# Substitutions in a minibinder against a tRNA_anti-like protein

The target is a tRNA_anti-like protein from Bacteroidota, and the sequence used here may represent a single domain.

Target sequence: MLKKRKFFWWGILLLLMIGISWGYYLYQKPHQSAAGESANVTIEADSLYTQYASNEKACDGKYMGKVLEVSGKLAEIQRNGPSEVWILATNGAGGGGINCQLFTGEKVPEPRPKPGDKVTIKGRCTGWLVMDVTLSDCVVEK

Its binding site spans several strands, part of a helical region and adjoining loops, one of them rich in glycine. The starting design is a 67-residue minibinder that meets this surface with an N-terminal loop and two helices.

Starting sequence: SPYYYPYPAGSPEYLMYRIFDLALKGKKERKKAKKYFKKLLEIYPNPEYYYHKEDFEFLKKFLEELD

Co-folded model of the target and the binder:
Amino acid sequence: MLKKRKFFWWGILLLLMIGISWGYYLYQKPHQSAAGESANVTIEADSLYTQYASNEKACDGKYMGKVLEVSGKLAEIQRNGPSEVWILATNGAGGGGINCQLFTGEKVPEPRPKPGDKVTIKGRCTGWLVMDVTLSDCVVEK
Amino acid sequence: SPYYYPYPAGSPEYLMYRIFDLALKGKKERKKAKKYFKKLLEIYPNPEYYYHKEDFEFLKKFLEELD
């Protein structure tokens, strides 16, 4: 009787530990940087922007959810706590740019790029937001 | 900076001020700003939740009065 109750409680504890471990794994899983992923597409910022500005639905079919390697002129780095958004300038008629949300804690190559520099950013396309193309889980390449 | 720094990129306030800046550049840009403003309101429809009210009303009137 007492030995069976001890095994019962150890079984419950084991299931709790498995559940906690599984929950922690699932909680961490969706936000990986793009660093370990090959780019599906390599494209210039102006070309990506111009395509999206002309036909959002077609570009969502072509690029949404895919890892893009985007090259362009860095216009601004916006910091909000641990978050960084690197904004690529475009010369497109739409008046917007590419908003690249860096993966939190992602290391940037040295020397660190400044506004005005040409950069290449690899990230997952999340689509069009009003007047801008958006990328998530971004890493900065050389 | 041209990207409206106290507001996070992609936020409704950021986009509203980006649209206003675009509208000030010229007639072609005003036409695009009207289109973007309509899309902004489709996503963020409640002015009291998403925008600075006085600036929102000013931009709305500014875009409505231009052709």

Each candidate is made from, and compared with, the best design so far, called the template. All structures and changes in binding come from computation, not measurement.

## 1. A to V at position 9

Substituting A to V at position 9 is predicted to help binding. This binder loop residue keeps its backbone hydrogen bond to target Q78, while its packing extends from target V85 to Q78 and N99 as well. The branched side chain probably fills space that alanine leaves open. The candidate becomes the template.

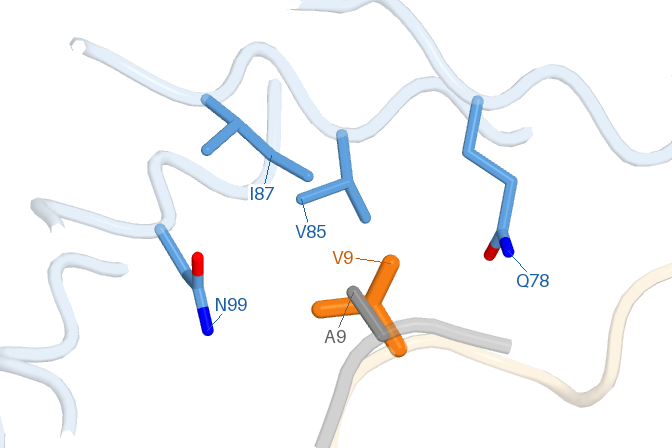
A to V at position 9, with the old side chain in gray, the new one in orange, and target Q78, V85, I87 and N99 in blue. These views use one predicted model apiece and draw its polar contacts as dashes; only those that persist from model to model count as bonds in the text.

## 2. Y to R at position 36

The candidate with Y to R at position 36 is modelled as a weaker binder than the template. On binder helix 2, Y36 rests against target G94, V130 and M131 and hydrogen-bonds to the G94 backbone. Arginine retains only V130 and M131, and binder K32 also loses G94, suggesting a poorer hold on the glycine-rich loop. The template stands.

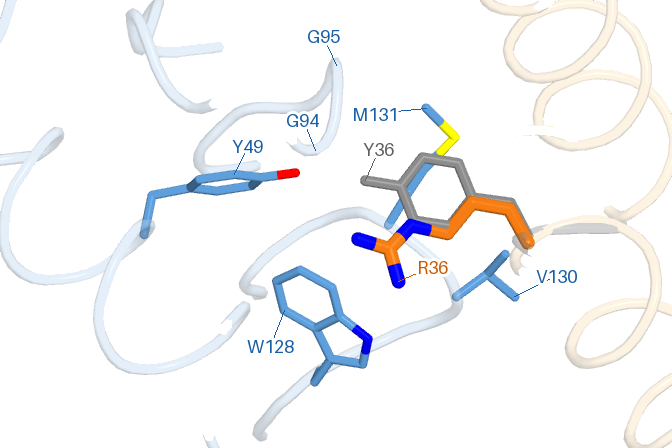
Y to R at position 36, near target Y49, G94, V130 and M131.

## 3. L to Y at position 22 and Y to R at position 36

With L to Y at position 22 and Y to R at position 36, the binder shows essentially no change in predicted affinity. Binder L22 only grazes the glycine-rich loop, whereas Y22 lies against target G94 and G95 and hydrogen-bonds to the A93 backbone. Binder R36 here keeps the bond to target G94, and binder I19 gains target V130, although binder K32 releases the loop. Since R36 alone is unfavorable, Y22 appears to compensate. Neither substitution is kept.

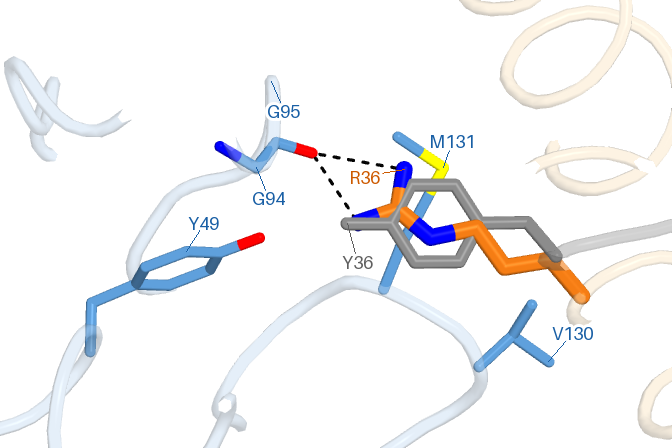
Y to R at position 36, with target G94, G95, V130 and M131.

## 4. L to F at position 15 and K to N at position 39

Combining L to F at position 15 with K to N at position 39 produces tighter predicted binding. On binder helix 1, F15 keeps leucine's contacts with target L129 and V130 and adds M131. Binder N39 sits against target V130 and hydrogen-bonds to its backbone, where lysine made only marginal contact. Either change could outweigh the loss of binder K32's contacts with target A93 and G94. Both enter the template.

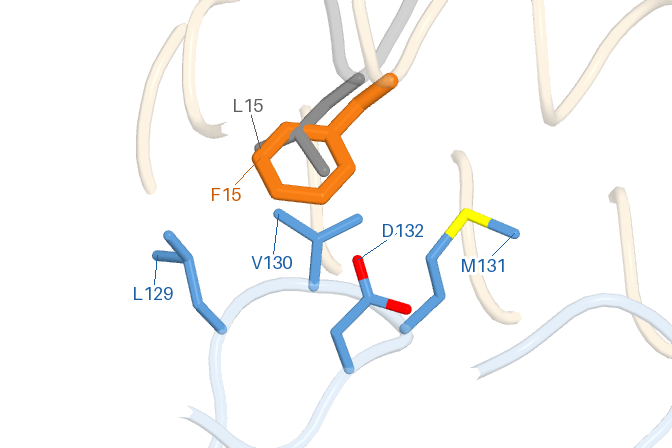
L to F at position 15, beside target L129, V130, M131 and D132.

## 5. L to Y at position 22 and Y to R at position 36

On this template, L to Y at position 22 with Y to R at position 36 leaves predicted affinity much lower. Binder Y22 again reaches target G94 and G95. However, binder Y36 now hydrogen-bonds to target Y49 and contacts W128 and M131, and arginine keeps only M131. Binder N39 also loses its hold on target V130. The cost of this pair evidently depends on the surrounding interface, and it is discarded.

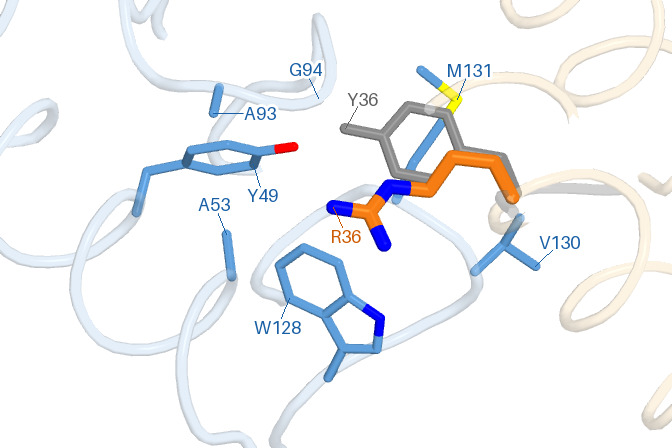
Y to R at position 36, among target Y49, W128, V130 and M131.

## 6. V to T at position 9 and F to Y at position 15

Together, V to T at position 9 and F to Y at position 15 are predicted to hurt binding severely. The binder adopts a different pose, in which T9 keeps the backbone bond to target Q78 but none of valine's packing. Binder Y15 hydrogen-bonds to target N99 and D132 while leaving V130 and M131. The new polar bonds seem a poor exchange for nonpolar contact, and the template is retained.

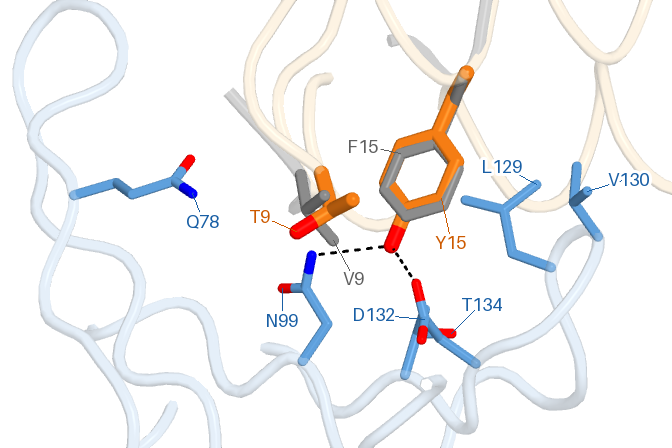
V to T at position 9 and F to Y at position 15, with the old binder overlaid on the new pose near target Q78, N99, L129 and D132.

## 7. P to L at position 8 and K to Q at position 32

The candidate carrying P to L at position 8 and K to Q at position 32 is computed to bind about as well as the template. Binder L8 meets target N80, where proline only skimmed Q78. Binder position 32 stays at the fringe of the glycine-rich loop, and binder Y36 gains target G94. These additions bring no clear benefit, and neither substitution is adopted.

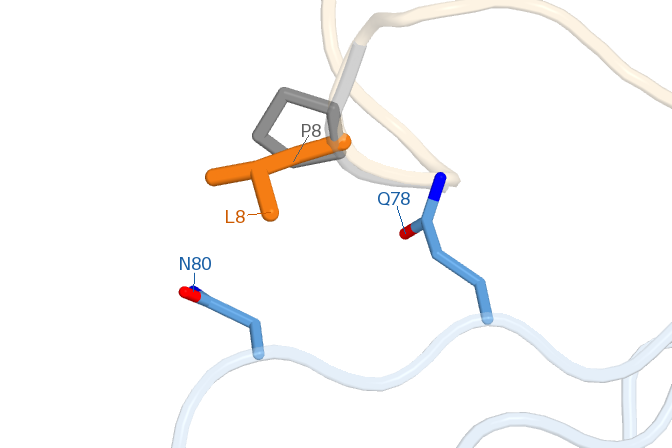
P to L at position 8, next to target Q78 and N80.

## 8. I to M at position 19

The binder with I to M at position 19 shows a large loss of predicted affinity. This helix 1 residue extends its contact from target M131 to V130 as well, and binder Y3 gains target G95, while binder N39 loses its packing against V130. Methionine may crowd its neighbors, but the contacts do not explain so large a loss. Isoleucine stays.

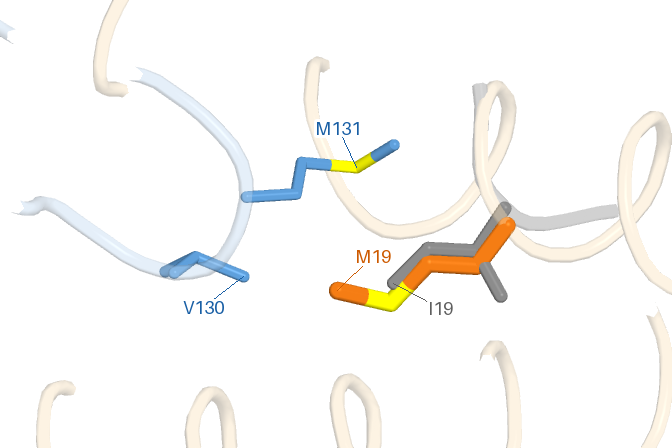
I to M at position 19, facing target V130 and M131.

## 9. V to A at position 9 and Y to R at position 36

Pairing V to A at position 9 with Y to R at position 36 produces much looser modelled binding. Binder A9 keeps its backbone bond and target V85 but gives up packing against Q78, I87 and N99. Binder R36 stays beside target W128 and M131 without the hydrogen bond to Y49. Both losses plausibly contribute, despite a new bond from binder K32 to the target A93 backbone. The template is unchanged.

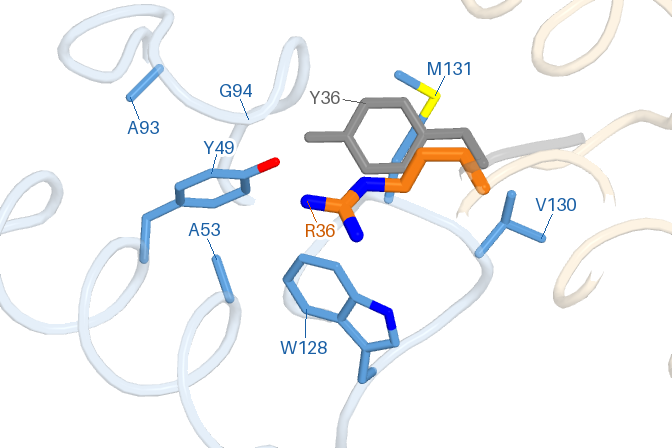
Y to R at position 36, with target Y49, A93, W128 and M131.

## 10. Y to H at position 3 and F to L at position 15

Introducing Y to H at position 3 and F to L at position 15 leaves expected affinity lower. Neither side chain at binder position 3 has a lasting target contact here, while binder L15 loses target M131. Binder K32 and Y36 regain contacts with the glycine-rich loop, apparently too little to compensate. Removal of the phenyl ring is a plausible cause, though it is not isolated. Neither substitution is kept.

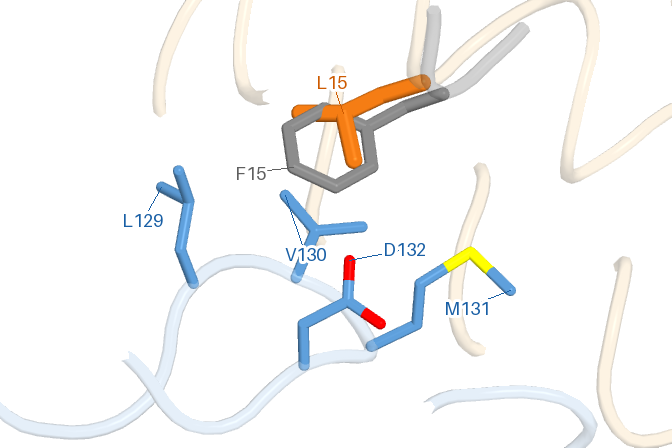
F to L at position 15, near target L129, V130 and M131.

## 11. K to I at position 32 and I to V at position 43

The combination of K to I at position 32 and I to V at position 43 is predicted to help binding. Both helix 2 positions previously made only glancing contact. Binder I32 now rests on target A93 and G94, binder V43 settles against target L129 and V130, and binder Y36 gains target G94. The helix may seat more closely, though the individual contributions are unresolved. This candidate becomes the template.

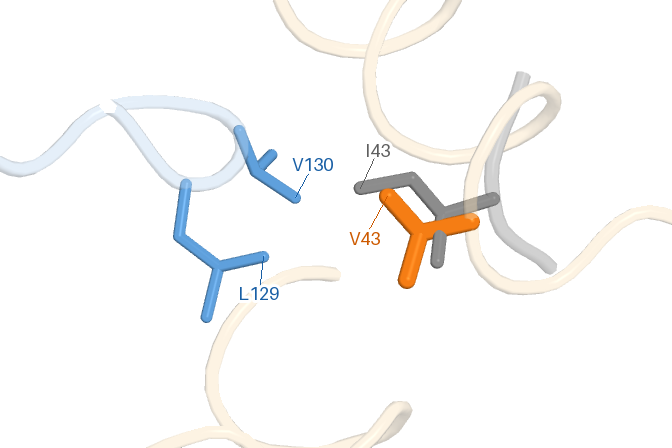
I to V at position 43, beside target L129 and V130.

## 12. E to M at position 29 and N to M at position 39

With E to M at position 29 and N to M at position 39, the binder is modelled as neither stronger nor weaker. Binder M29 makes firmer contact with target A93. Binder M39 stays against target V130 but trades the backbone hydrogen bond for contact with W128, and binder I32 loses target G94. Gains and losses seem to cancel, and the template stands.

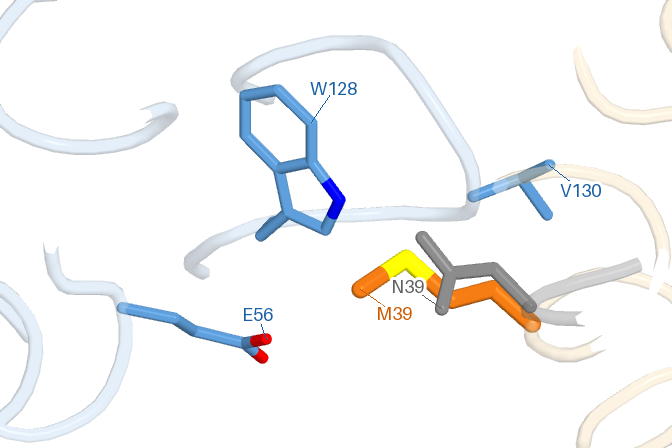
N to M at position 39, with target E56, W128 and V130.

## 13. Y to R at position 36 and V to A at position 43

The binder carrying Y to R at position 36 and V to A at position 43 shows a loss of computed affinity. Binder R36 gains target W128 but forfeits G94 and the hydrogen bond to Y49. Binder A43 seems too short to engage target L129 and V130 fully. Binder L22 also leaves target G94, and binder K35 loses its bond to the target A53 backbone. The candidate is set aside.

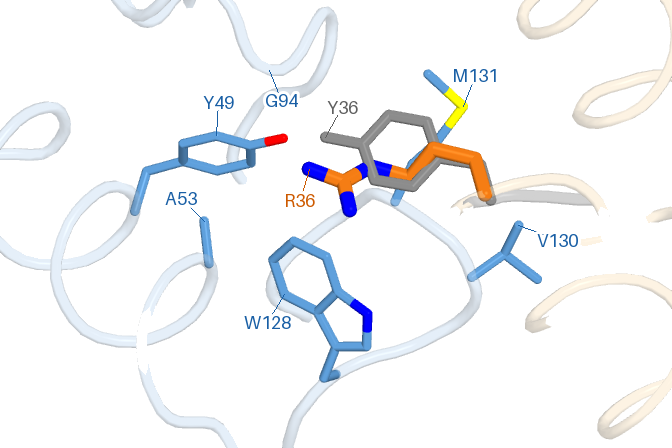
Y to R at position 36, near target Y49, A53, G94 and W128.

## 14. R to Q at position 18

Substituting R to Q at position 18 produces much looser predicted binding. Binder R18 forms a salt bridge with target D132 and a hydrogen bond to the G95 backbone. The shorter, neutral glutamine loses both, retaining only contact with target M131. Binder Y3, which engages the target in this template, also loses target I87, A89 and T90. Arginine's charge and reach probably both matter, and it is retained.

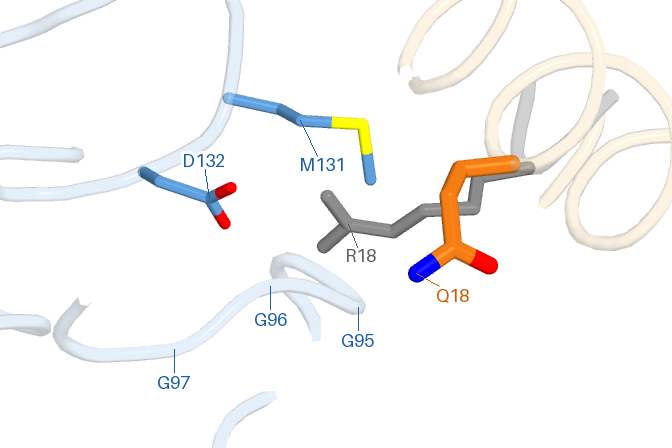
R to Q at position 18, among target G95, M131 and D132.

## 15. Y to K at position 3 and V to K at position 9

Introducing Y to K at position 3 and V to K at position 9 leaves predicted affinity far lower. Binder Y3 had covered target A75, I87, A89 and G96 and bonded to the T90 and G96 backbones, while binder V9 lay against target Q78, V85 and N99. Neither lysine finds a stable contact. The pose shifts, and binder Y4, Y7 and V43 also lose contacts. Flexible, charged side chains seem ill suited to this largely uncharged surface, and neither is kept.

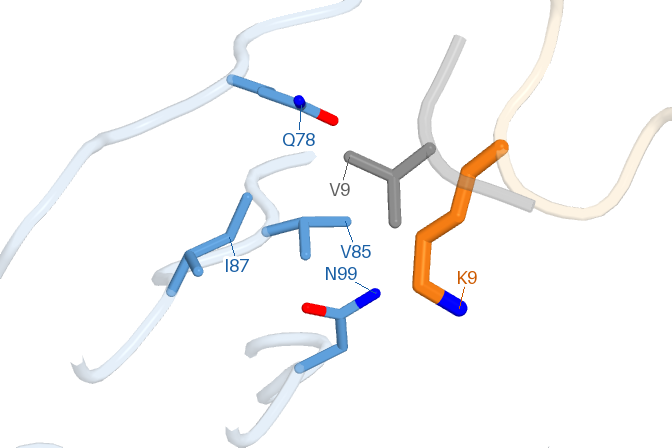
V to K at position 9, facing target Q78, V85, I87 and N99.

## 16. V to T at position 9

On its own, V to T at position 9 is predicted to hurt binding. Binder T9 hydrogen-bonds to target Q78 and touches V85 but no longer packs against Q78 or N99. Threonine resembles valine in shape, so the loss suggests a preference for methyl over hydroxyl. The larger drop in candidate 6 may therefore partly reflect binder Y15, although the templates differ. Valine stays.

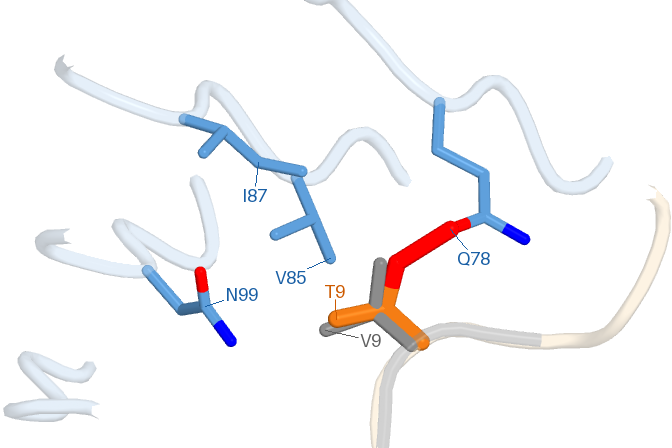
V to T at position 9, with target Q78, V85, I87 and N99.

## 17. F to K at position 15 and R to D at position 18

The candidate with F to K at position 15 and R to D at position 18 is expected to be a far weaker binder. It cannot be placed reliably on the target, so its contacts are unknown. In the template's pose, lysine would bring charge to target L129, V130 and M131, and aspartate would likely repel target D132. The pair is discarded.

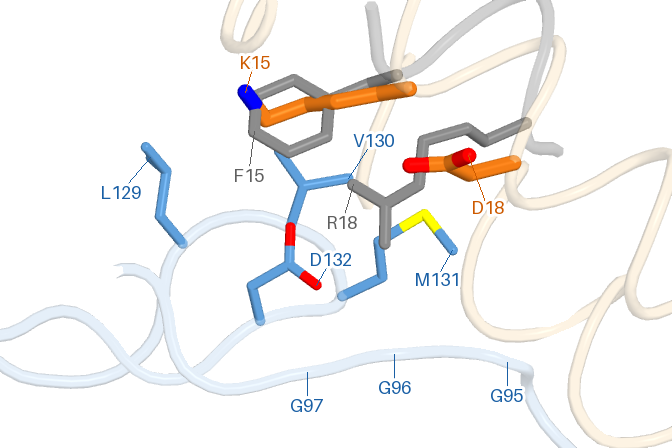
F to K at position 15 and R to D at position 18, overlaid on the template's pose near target G95, L129, V130, M131 and D132.

## 18. F to Q at position 15 and L to I at position 22

With F to Q at position 15 and L to I at position 22, the binder shows a large loss of modelled affinity. Binder Q15 gives up the ring's coverage of target L129, V130 and M131, merely brushing M131 and D132. Binder I22 moves from target G94 to M131, and binder Y3 loses target A75, I87 and A89. Reduced nonpolar burial is a likely cause, though neither substitution is isolated. The template is retained.

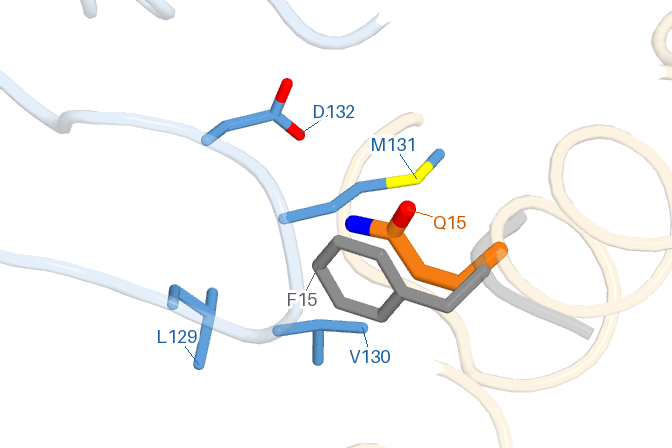
F to Q at position 15, beside target L129, V130, M131 and D132.

## The resulting design

Candidate 11 is the best overall, with a confidently modelled interface and far stronger predicted binding than the starting design. It carries A to V at position 9, L to F at position 15, K to I at position 32, K to N at position 39 and I to V at position 43.

Final sequence: SPYYYPYPVGSPEYFMYRIFDLALKGKKERKIAKKYFKNLLEVYPNPEYYYHKEDFEFLKKFLEELD

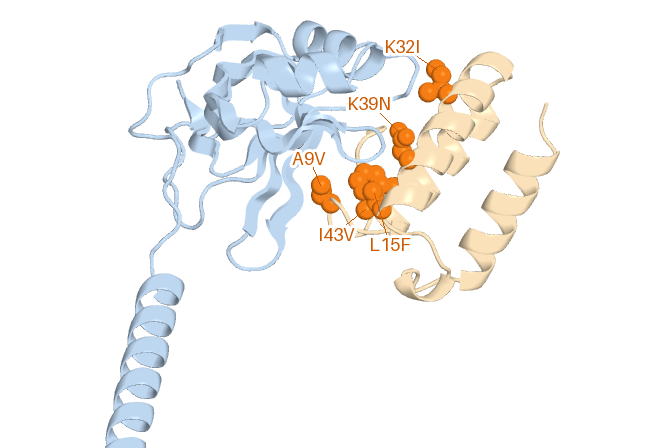
The whole final complex, with the target in pale blue, the binder in pale orange and side chains that differ from the start as orange spheres.

## What the predictions favor

The predictions favor nonpolar coverage of target L129, V130 and M131, supplied by binder F15, L40 and V43. Around that patch they favor specific polar contacts: the long, positive binder R18 reaches target D132 and the G95 backbone, and the aromatic binder Y36 hydrogen-bonds to target Y49. Binder N39 bonds to the target V130 backbone, though methionine is tolerated there in a paired substitution.

Along the target strands, binder position 9 does best with a compact, branched, nonpolar valine, while the binder Y7 and V9 backbones bond to target Q78. Binder Y3, L22 and I32 lay aromatic or aliphatic surface against the glycine-rich loop. Support for binder F15, I32, N39 and V43 comes from paired substitutions, so their separate contributions are less certain.

The predictions argue against polar or charged side chains at binder positions 9 and 15, loss of arginine at 18, methionine in place of isoleucine at 19 and, in most settings, arginine at 36. Added contacts alone are a poor guide, and they tend to pay off only when this core packing and its neighboring polar bonds survive.